Scientist: The starting design is an 89-residue minibinder against a BlaI/MecI/CopY family transcriptional regulator from Clostridia.

Target: MKKTYQRLPESELDIMLVLWNNTPPMTRPEIEKVINTKKKLASTTILSLLTRLENKNFVEVTKQGKMNLYTPLVSQSDYQAHESQSVLEKLYGNSLKKFVTSLYHGKKISSEEVQDLSEFLKNLEDREE

Starting design: GIPEEDLTELEREIREQYAAEGEDRADEYIEFFRFADKVEEKAKNLSDEEKEKHKEALDEMDAELDYGYQNGKLEEASDFLKQLAKALQ

Predicted structure:
């Protein structure tokens, strides 16, 4: 089934990154501990962000006693693929060539990186055969 | 109720989330949120020794906050937070 994902605000994406890079299900205090190693967010802010993510169907909430347990419903790879496709569609007319060309002309990728990409693409063609 | 200009974006989302329970009740969620933040800030400023002394109550604070917010048990959670704030004085 094809899914369309909302683009998440940065704070909501930060919560998802914690869930994706750790071991869900997680409680809000466990998520807060990871978040607060880099930024300081209030517990109620994190709880509100989690509620927004639940309403957007990005997390599932189950219960253990009075504590909520949060599990991601959207994988990181699916979200990344969707965001990449959206950028390509909106800014580059679905042209991967235009996207790579923009990075090359902007000097954001090197000739070595272009060569690595070329080799990667050749390997993908061989595997699909 | 709380004027729109005094709401943070997060508080506006809370008001929208709980609008079906009535505007007064939605604002009670916001006031609970604001009170809980004050209590939690005080708790975070405790020394490590004080945090260990109150560890069980601080751990229960997490559960009471999450349960009260999610299930509309704001009065019970507020009573717990008031008792905790008093104990931390």
């Amino acid at each position: 089934m094809k899914k369309t994902y909302q683009r998440l605000p940065e704070s909501e994406l930060d919560i998802m990154l914690v869930l994706w890079n750790n071991t869900p299900p997680m409680t809000r205090p466990e998520i807060e501990k990871v978040i607060n190693t880099k930024k300081k967010l209030a517990s109620t802010t994190i709880l509100s962000l989690l509620t927004r993510l639940e309403n957007k169907n990005f997390v599932e909430v189950t219960k253990q006693g009075k504590m909520n347990l949060y599990t991601p419903l959207v994988s990181q790879s699916d979200y990344q693929a969707h965001e990449s496709q959206s950028v390509l569609e909106k800014l580059y007319g679905n042209s991967l060539k235009k996207f790579v060309t923009s990075l090359y002309h902007g000097k954001k990728i090197s000739s070595e990186e272009v060569q690595d990409l070329s080799e990667f693409l050749k390997n993908l063609e061989d595997r699909e055969e | 109720g709380i004027p729109e200009e005094d709401l943070t974006e997060l508080e506006r989302e809370i008001r929208e989330q709980y609008a079906a329970e009535g505007e007064d009740r939605a604002d009670e969620y916001i006031e609970f949120f604001r009170f809980a933040d004050k209590v939690e800030e005080k708790a975070k400023n405790l020394s490590d020794e004080e945090k260990e002394k109150h560890k069980e109550a601080l751990d229960e604070m997490d559960a009471e906050l999450d349960y009260g917010y999610q299930n509309g048990k704001l009065e019970e959670a507020s009573d717990f937070l008031k008792q905790l704030a008093k104990a931390l004085q």

How does it sit?

Colleague: All the structures and binding effects here are computed, not measured. On binder helix 1, L10 and E13 rest against target T45 and R52. Helix 2 brings F33 and D37 to target T44, and E40 and K44 near target E32. On helix 3, D62 and D66 form salt bridges with target R28, and Y69 lies against target L47. This is our initial working design, the baseline for comparison until something improves on it.

Scientist: Is the binder variant F33Y+D37K+Q70K worth pursuing?

Colleague: No, it's predicted to bind worse. Originally, F33 and D37 meet target T44, and Q70 hydrogen-bonds to target N68. The variant has no reliable pose, so its contacts are unknown, though added lysines may suit this largely basic surface poorly.

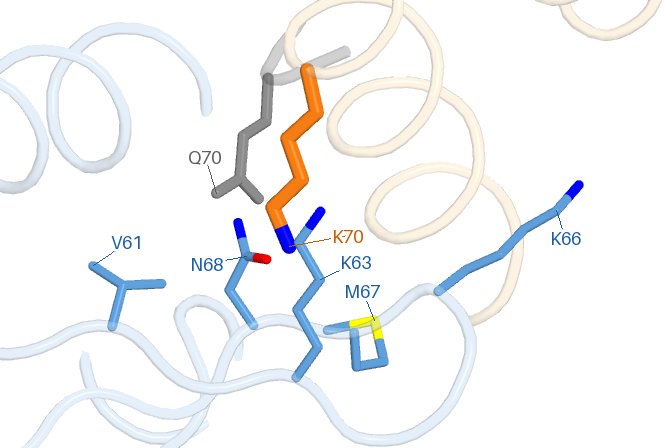
Q70K near target K63, K66 and N68, with the old side chain gray, the new one orange and target residues blue. Throughout, dashed lines are the polar contacts of just the one model drawn; a bond that most other predictions lack is treated as absent in the text.

Scientist: Would F33W+A36N+A63I bind any differently from the working design?

Colleague: Yes, more weakly, by prediction. Beforehand, F33 rests on target T44, A36 grazes it, and A63 meets target K66 and M67. All the replacements are larger, so crowding is conceivable, but this design can't be placed with confidence.

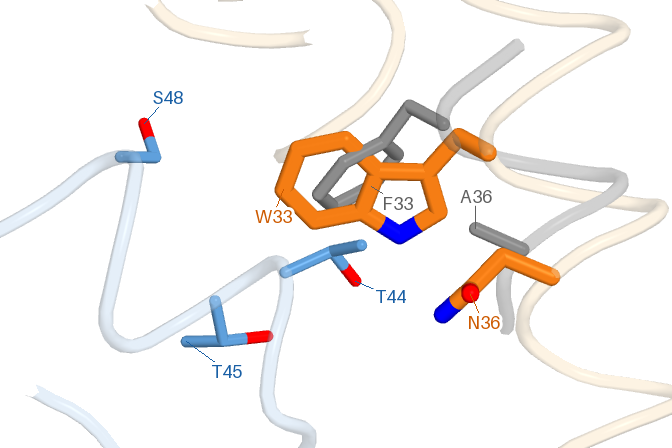
F33W+A36N beside target T44, T45 and S48.

Scientist: Is I14D+E40H+A63F neutral as far as binding goes?

Colleague: Yes, it's predicted to be about neutral. Where I14 only brushes target S48, D14 hydrogen-bonds to it and pairs with target R52. H40 keeps the hydrogen bond to target S43 while removing a like charge near target E32, and F63 meets the same residues as alanine. The contacts don't explain why these apparent gains bring no benefit.

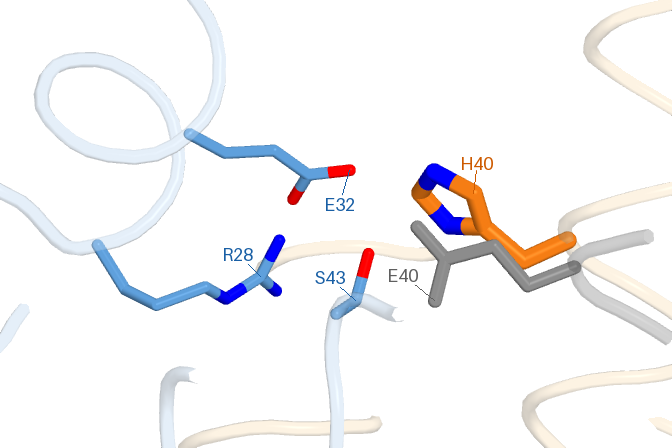
E40H with target R28, E32 and S43.

Scientist: Is Y69F likely to strengthen binding?

Colleague: Yes, that's the prediction, and it enters the working design. Tyrosine contacts target L47, whereas phenylalanine also reaches target S48 and T51. Shedding the hydroxyl may let the ring settle more closely against that helix. Elsewhere, binder L65 gains contact with target L47 and binder Q70 bonds to target E54, though binder D37 loses its packing against target T44.

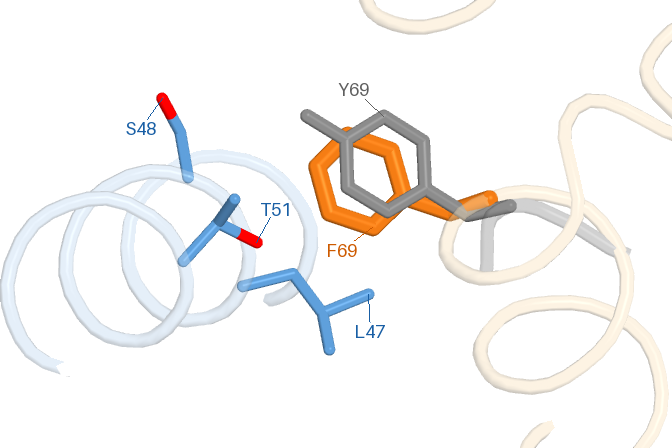
Y69F beside target L47, S48 and T51.

Scientist: Is E13I+E64M+Y67L worth pursuing for binding?

Colleague: No, modelled binding is worse. In the working design, E13 makes a backbone hydrogen bond to target R52, while E64 pairs with target K66 and Y67 leans against it. Methionine can't keep that salt bridge, which may contribute, but no dependable pose emerges.

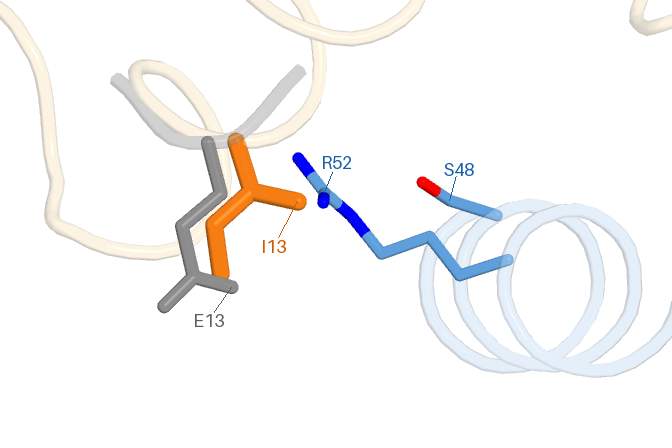
E13I near target S48 and R52.

Scientist: Would E13F alone make it bind any differently?

Colleague: Yes, it's expected to bind more weakly. The substitution removes a negative charge near target R52, and in this sequence the ring may not compensate. The placement is too uncertain to tell.

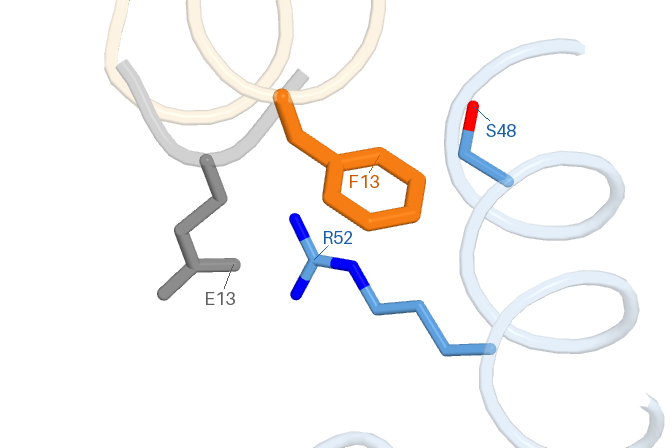
E13F with target S48 and R52.

Scientist: Is L10N+E13F+F33M a neutral change?

Colleague: No, it's predicted to be highly beneficial, and it becomes the working design. N10 trades leucine's contact with target T45 for hydrogen bonds to target S48 and R52. F13 lies against target T51 and R52, and flexible M33 keeps the contact with target T44. Binder E9 also gains a salt bridge to target R52, although binder F69 loses target S48 and T51. Since E13F alone is unfavorable, its effect may depend on its neighbors, but no single substitution can take the credit.

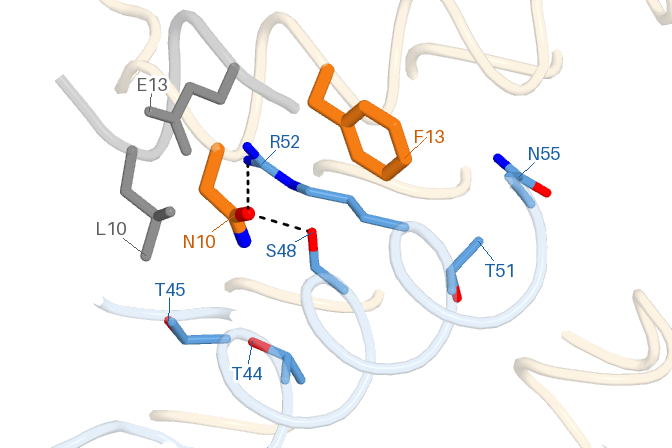
L10N+E13F with target T45, S48, T51 and R52.

Scientist: Is E9Q+K44Q+L65Q likely to strengthen binding?

Colleague: No, it's predicted to weaken it. The glutamines give up E9's salt bridge to target R52, K44's to target E32, and L65's nonpolar contact with target L47. Any of these losses could be responsible.

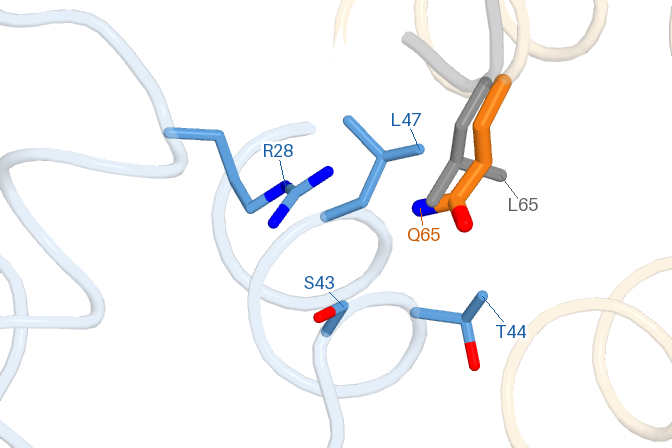
L65Q among target R28, S43, T44 and L47.

Scientist: Is the F13D+Y67E+Q70K design worth pursuing?

Colleague: No, computed binding is worse. D13 stays against target R52 but leaves target T51. E67 and K70 exchange contacts with target K66 and N68 for salt bridges to target K63 and E54, while binder E9 loses its bridge. The new charge pairs may not repay the loss of aromatic surface.

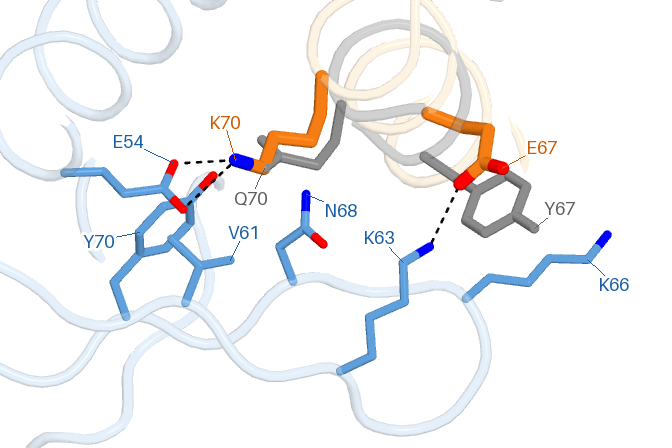
Y67E+Q70K near target E54, K63, K66 and N68.

Scientist: Would N10Q+L65F+Y67K change how well it binds?

Colleague: Yes, predicted binding is far weaker. The working design has N10 bonded to target S48 and R52, L65 against target L47, and Y67 against target K66. A longer amide, a bulky ring or a lysine facing another lysine could each interfere, but there's no trustworthy pose to distinguish them.

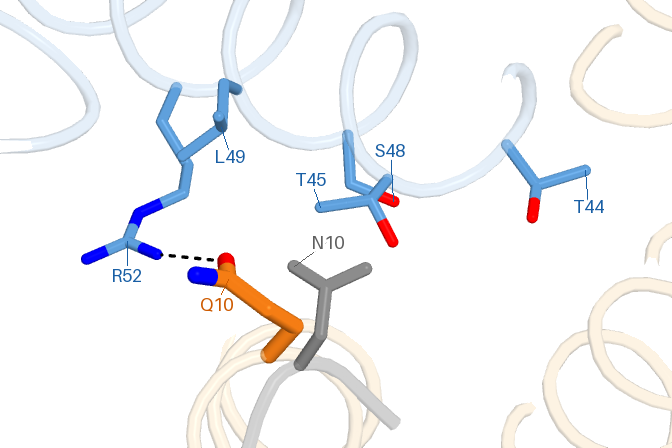
N10Q near target T45, S48 and R52.

Scientist: Is Q17K+E40S+L65I neutral for binding?

Colleague: No, it's modelled as beneficial, and all three join the working design. K17 keeps the contact with target T51 but drops the hydrogen bond to target N55, and I65 only skims target L47. S40 preserves glutamate's bond to target S43. Meanwhile, binder D37 gains contact with target A42 and a bond to the target's S43 backbone. Perhaps the smaller serine lets helix 2 settle closer, though its effect isn't isolated.

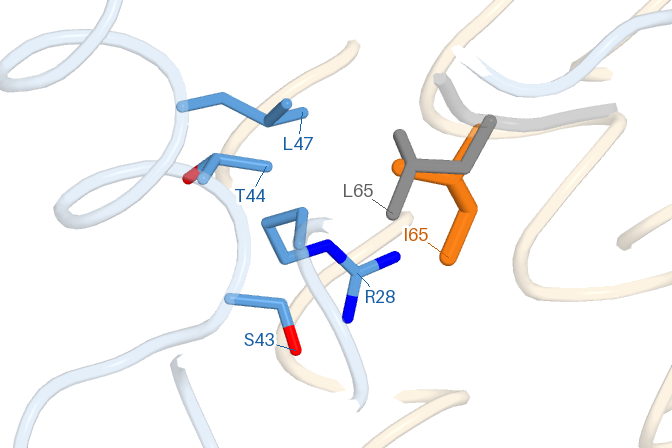
L65I among target R28, S43, T44 and L47.

Scientist: Is F13Q+D37N+E41Y likely to tighten binding?

Colleague: No, it's expected to weaken it greatly. Q13 hydrogen-bonds to target R52 in place of the ring's packing, and binder E9 loses its salt bridge there. N37 keeps most of aspartate's contacts but loses the bond to the target's S43 backbone. Position 41 has no steady partner either way. The missing ring or carboxylate seems the likelier cause.

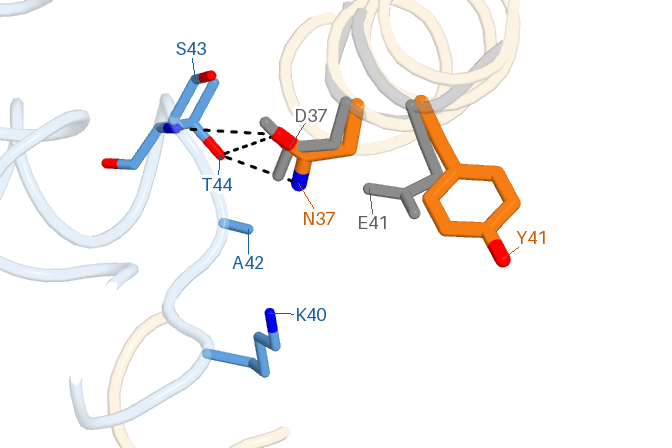
D37N+E41Y with target K40, A42, S43 and T44.

Scientist: Is N10D+K44H+Q70S worth pursuing?

Colleague: Not for binding, which is predicted to be essentially unchanged. D10 forms a salt bridge with target R52 and hydrogen-bonds to target T45 rather than S48. S70 bonds to target N68, which Q70 now only grazes, but H44 loses the bridge to target E32. Gains and losses may cancel, and the working design stays.

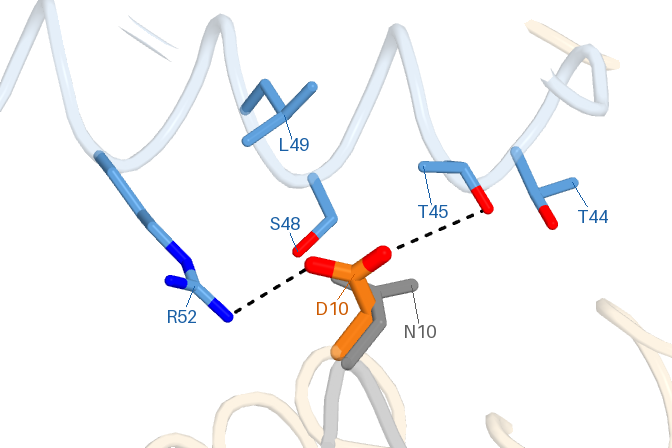
N10D beside target T45, S48 and R52.

Scientist: Would D66S leave it binding any differently?

Colleague: Yes, more weakly in the prediction. D66 nestles against target R28, L47 and M67 and forms a salt bridge with that arginine. Short, uncharged serine makes only glancing contacts, and the binder shifts, losing the bridge from its E9 to target R52. That suggests D66 helps anchor the whole pose.

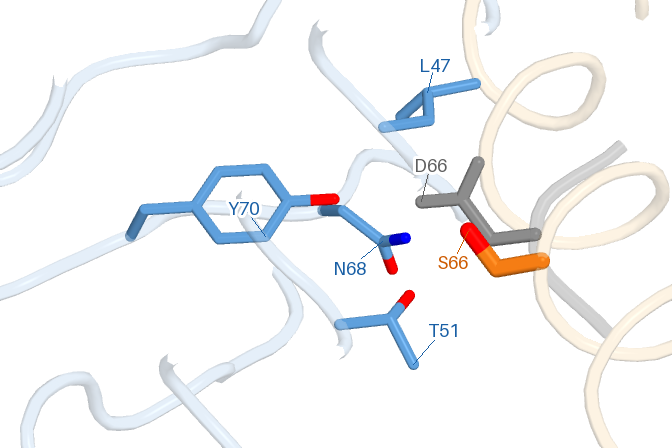
D66S near target L47, T51, N68 and Y70.

Scientist: Is N10D+M33Q+K44A a neutral change?

Colleague: No, it's predicted to be detrimental. D10 pairs with target R52, but binder E9 stops doing so. Q33 stays against target T44 and bonds to target S48, which position 10 releases. A44 loses target E32, and binder D37 loses the target's S43 backbone. The losses apparently outweigh the new polar contacts.

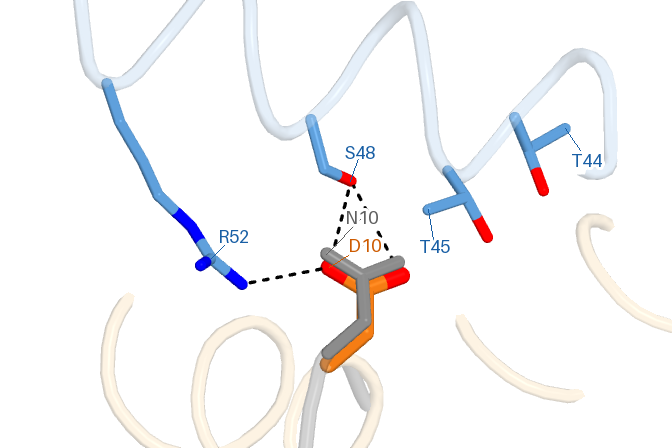
N10D with target T44, T45, S48 and R52.

Scientist: Is M33Q+E41W+D66E likely to strengthen binding?

Colleague: No, computed binding is much weaker. Q33 again bonds to target S48, and W41 finds a contact with target K40. E66 hydrogen-bonds to target Y70 and the target's N68 backbone but abandons target R28, while binder D37 again loses its bond to target S43. Together with D66S, this suggests that position 66 needs aspartate's reach as well as its charge, though the other substitutions may contribute.

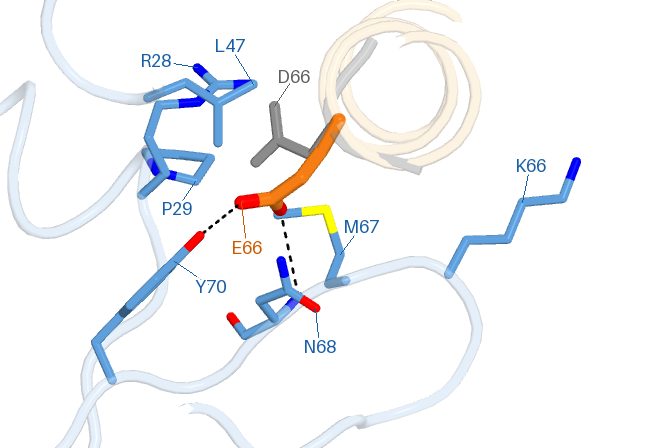
D66E among target R28, L47, M67, N68 and Y70.

Scientist: Which design is best overall?

Colleague: The one carrying L10N+E13F+Q17K+F33M+E40S+L65I+Y69F. It has a confidently modelled interface and is predicted to bind far better than the start.

Final design: GIPEEDLTENERFIREKYAAEGEDRADEYIEFMRFADKVSEKAKNLSDEEKEKHKEALDEMDAEIDYGFQNGKLEEASDFLKQLAKALQ

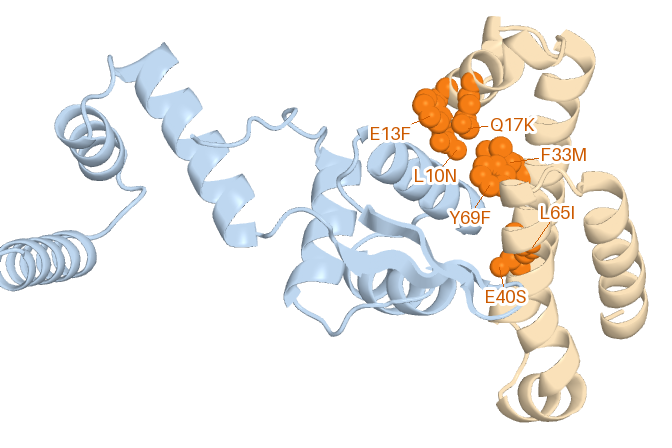
The final complex, with the target pale blue, the binder pale orange and side chains that differ from the start as orange spheres.

Scientist: So what does this target want from a binder?

Colleague: On helix 1, the predictions favor surrounding target R52 with an acid at 9, a short hydrogen-bonding side chain at 10 and an aromatic ring at 13, though that ring is favored only in the company of N10 and M33. On helix 2, they favor methionine at 33 against target T44, aspartate at 37 bonding to the target's S43 and T44 backbone, serine at 40 beside target S43, and lysine at 44 opposite target E32. Helix 3 has the clearest evidence, from single substitutions: aspartate at 66 for target R28, and phenylalanine at 69 against target L47.

The predictions argue against shortening or lengthening D66 and, less directly, against removing D37's charge or the binder's rings at 13 and 67. They favor keeping these contacts over trading them for new salt bridges or hydrogen bonds elsewhere.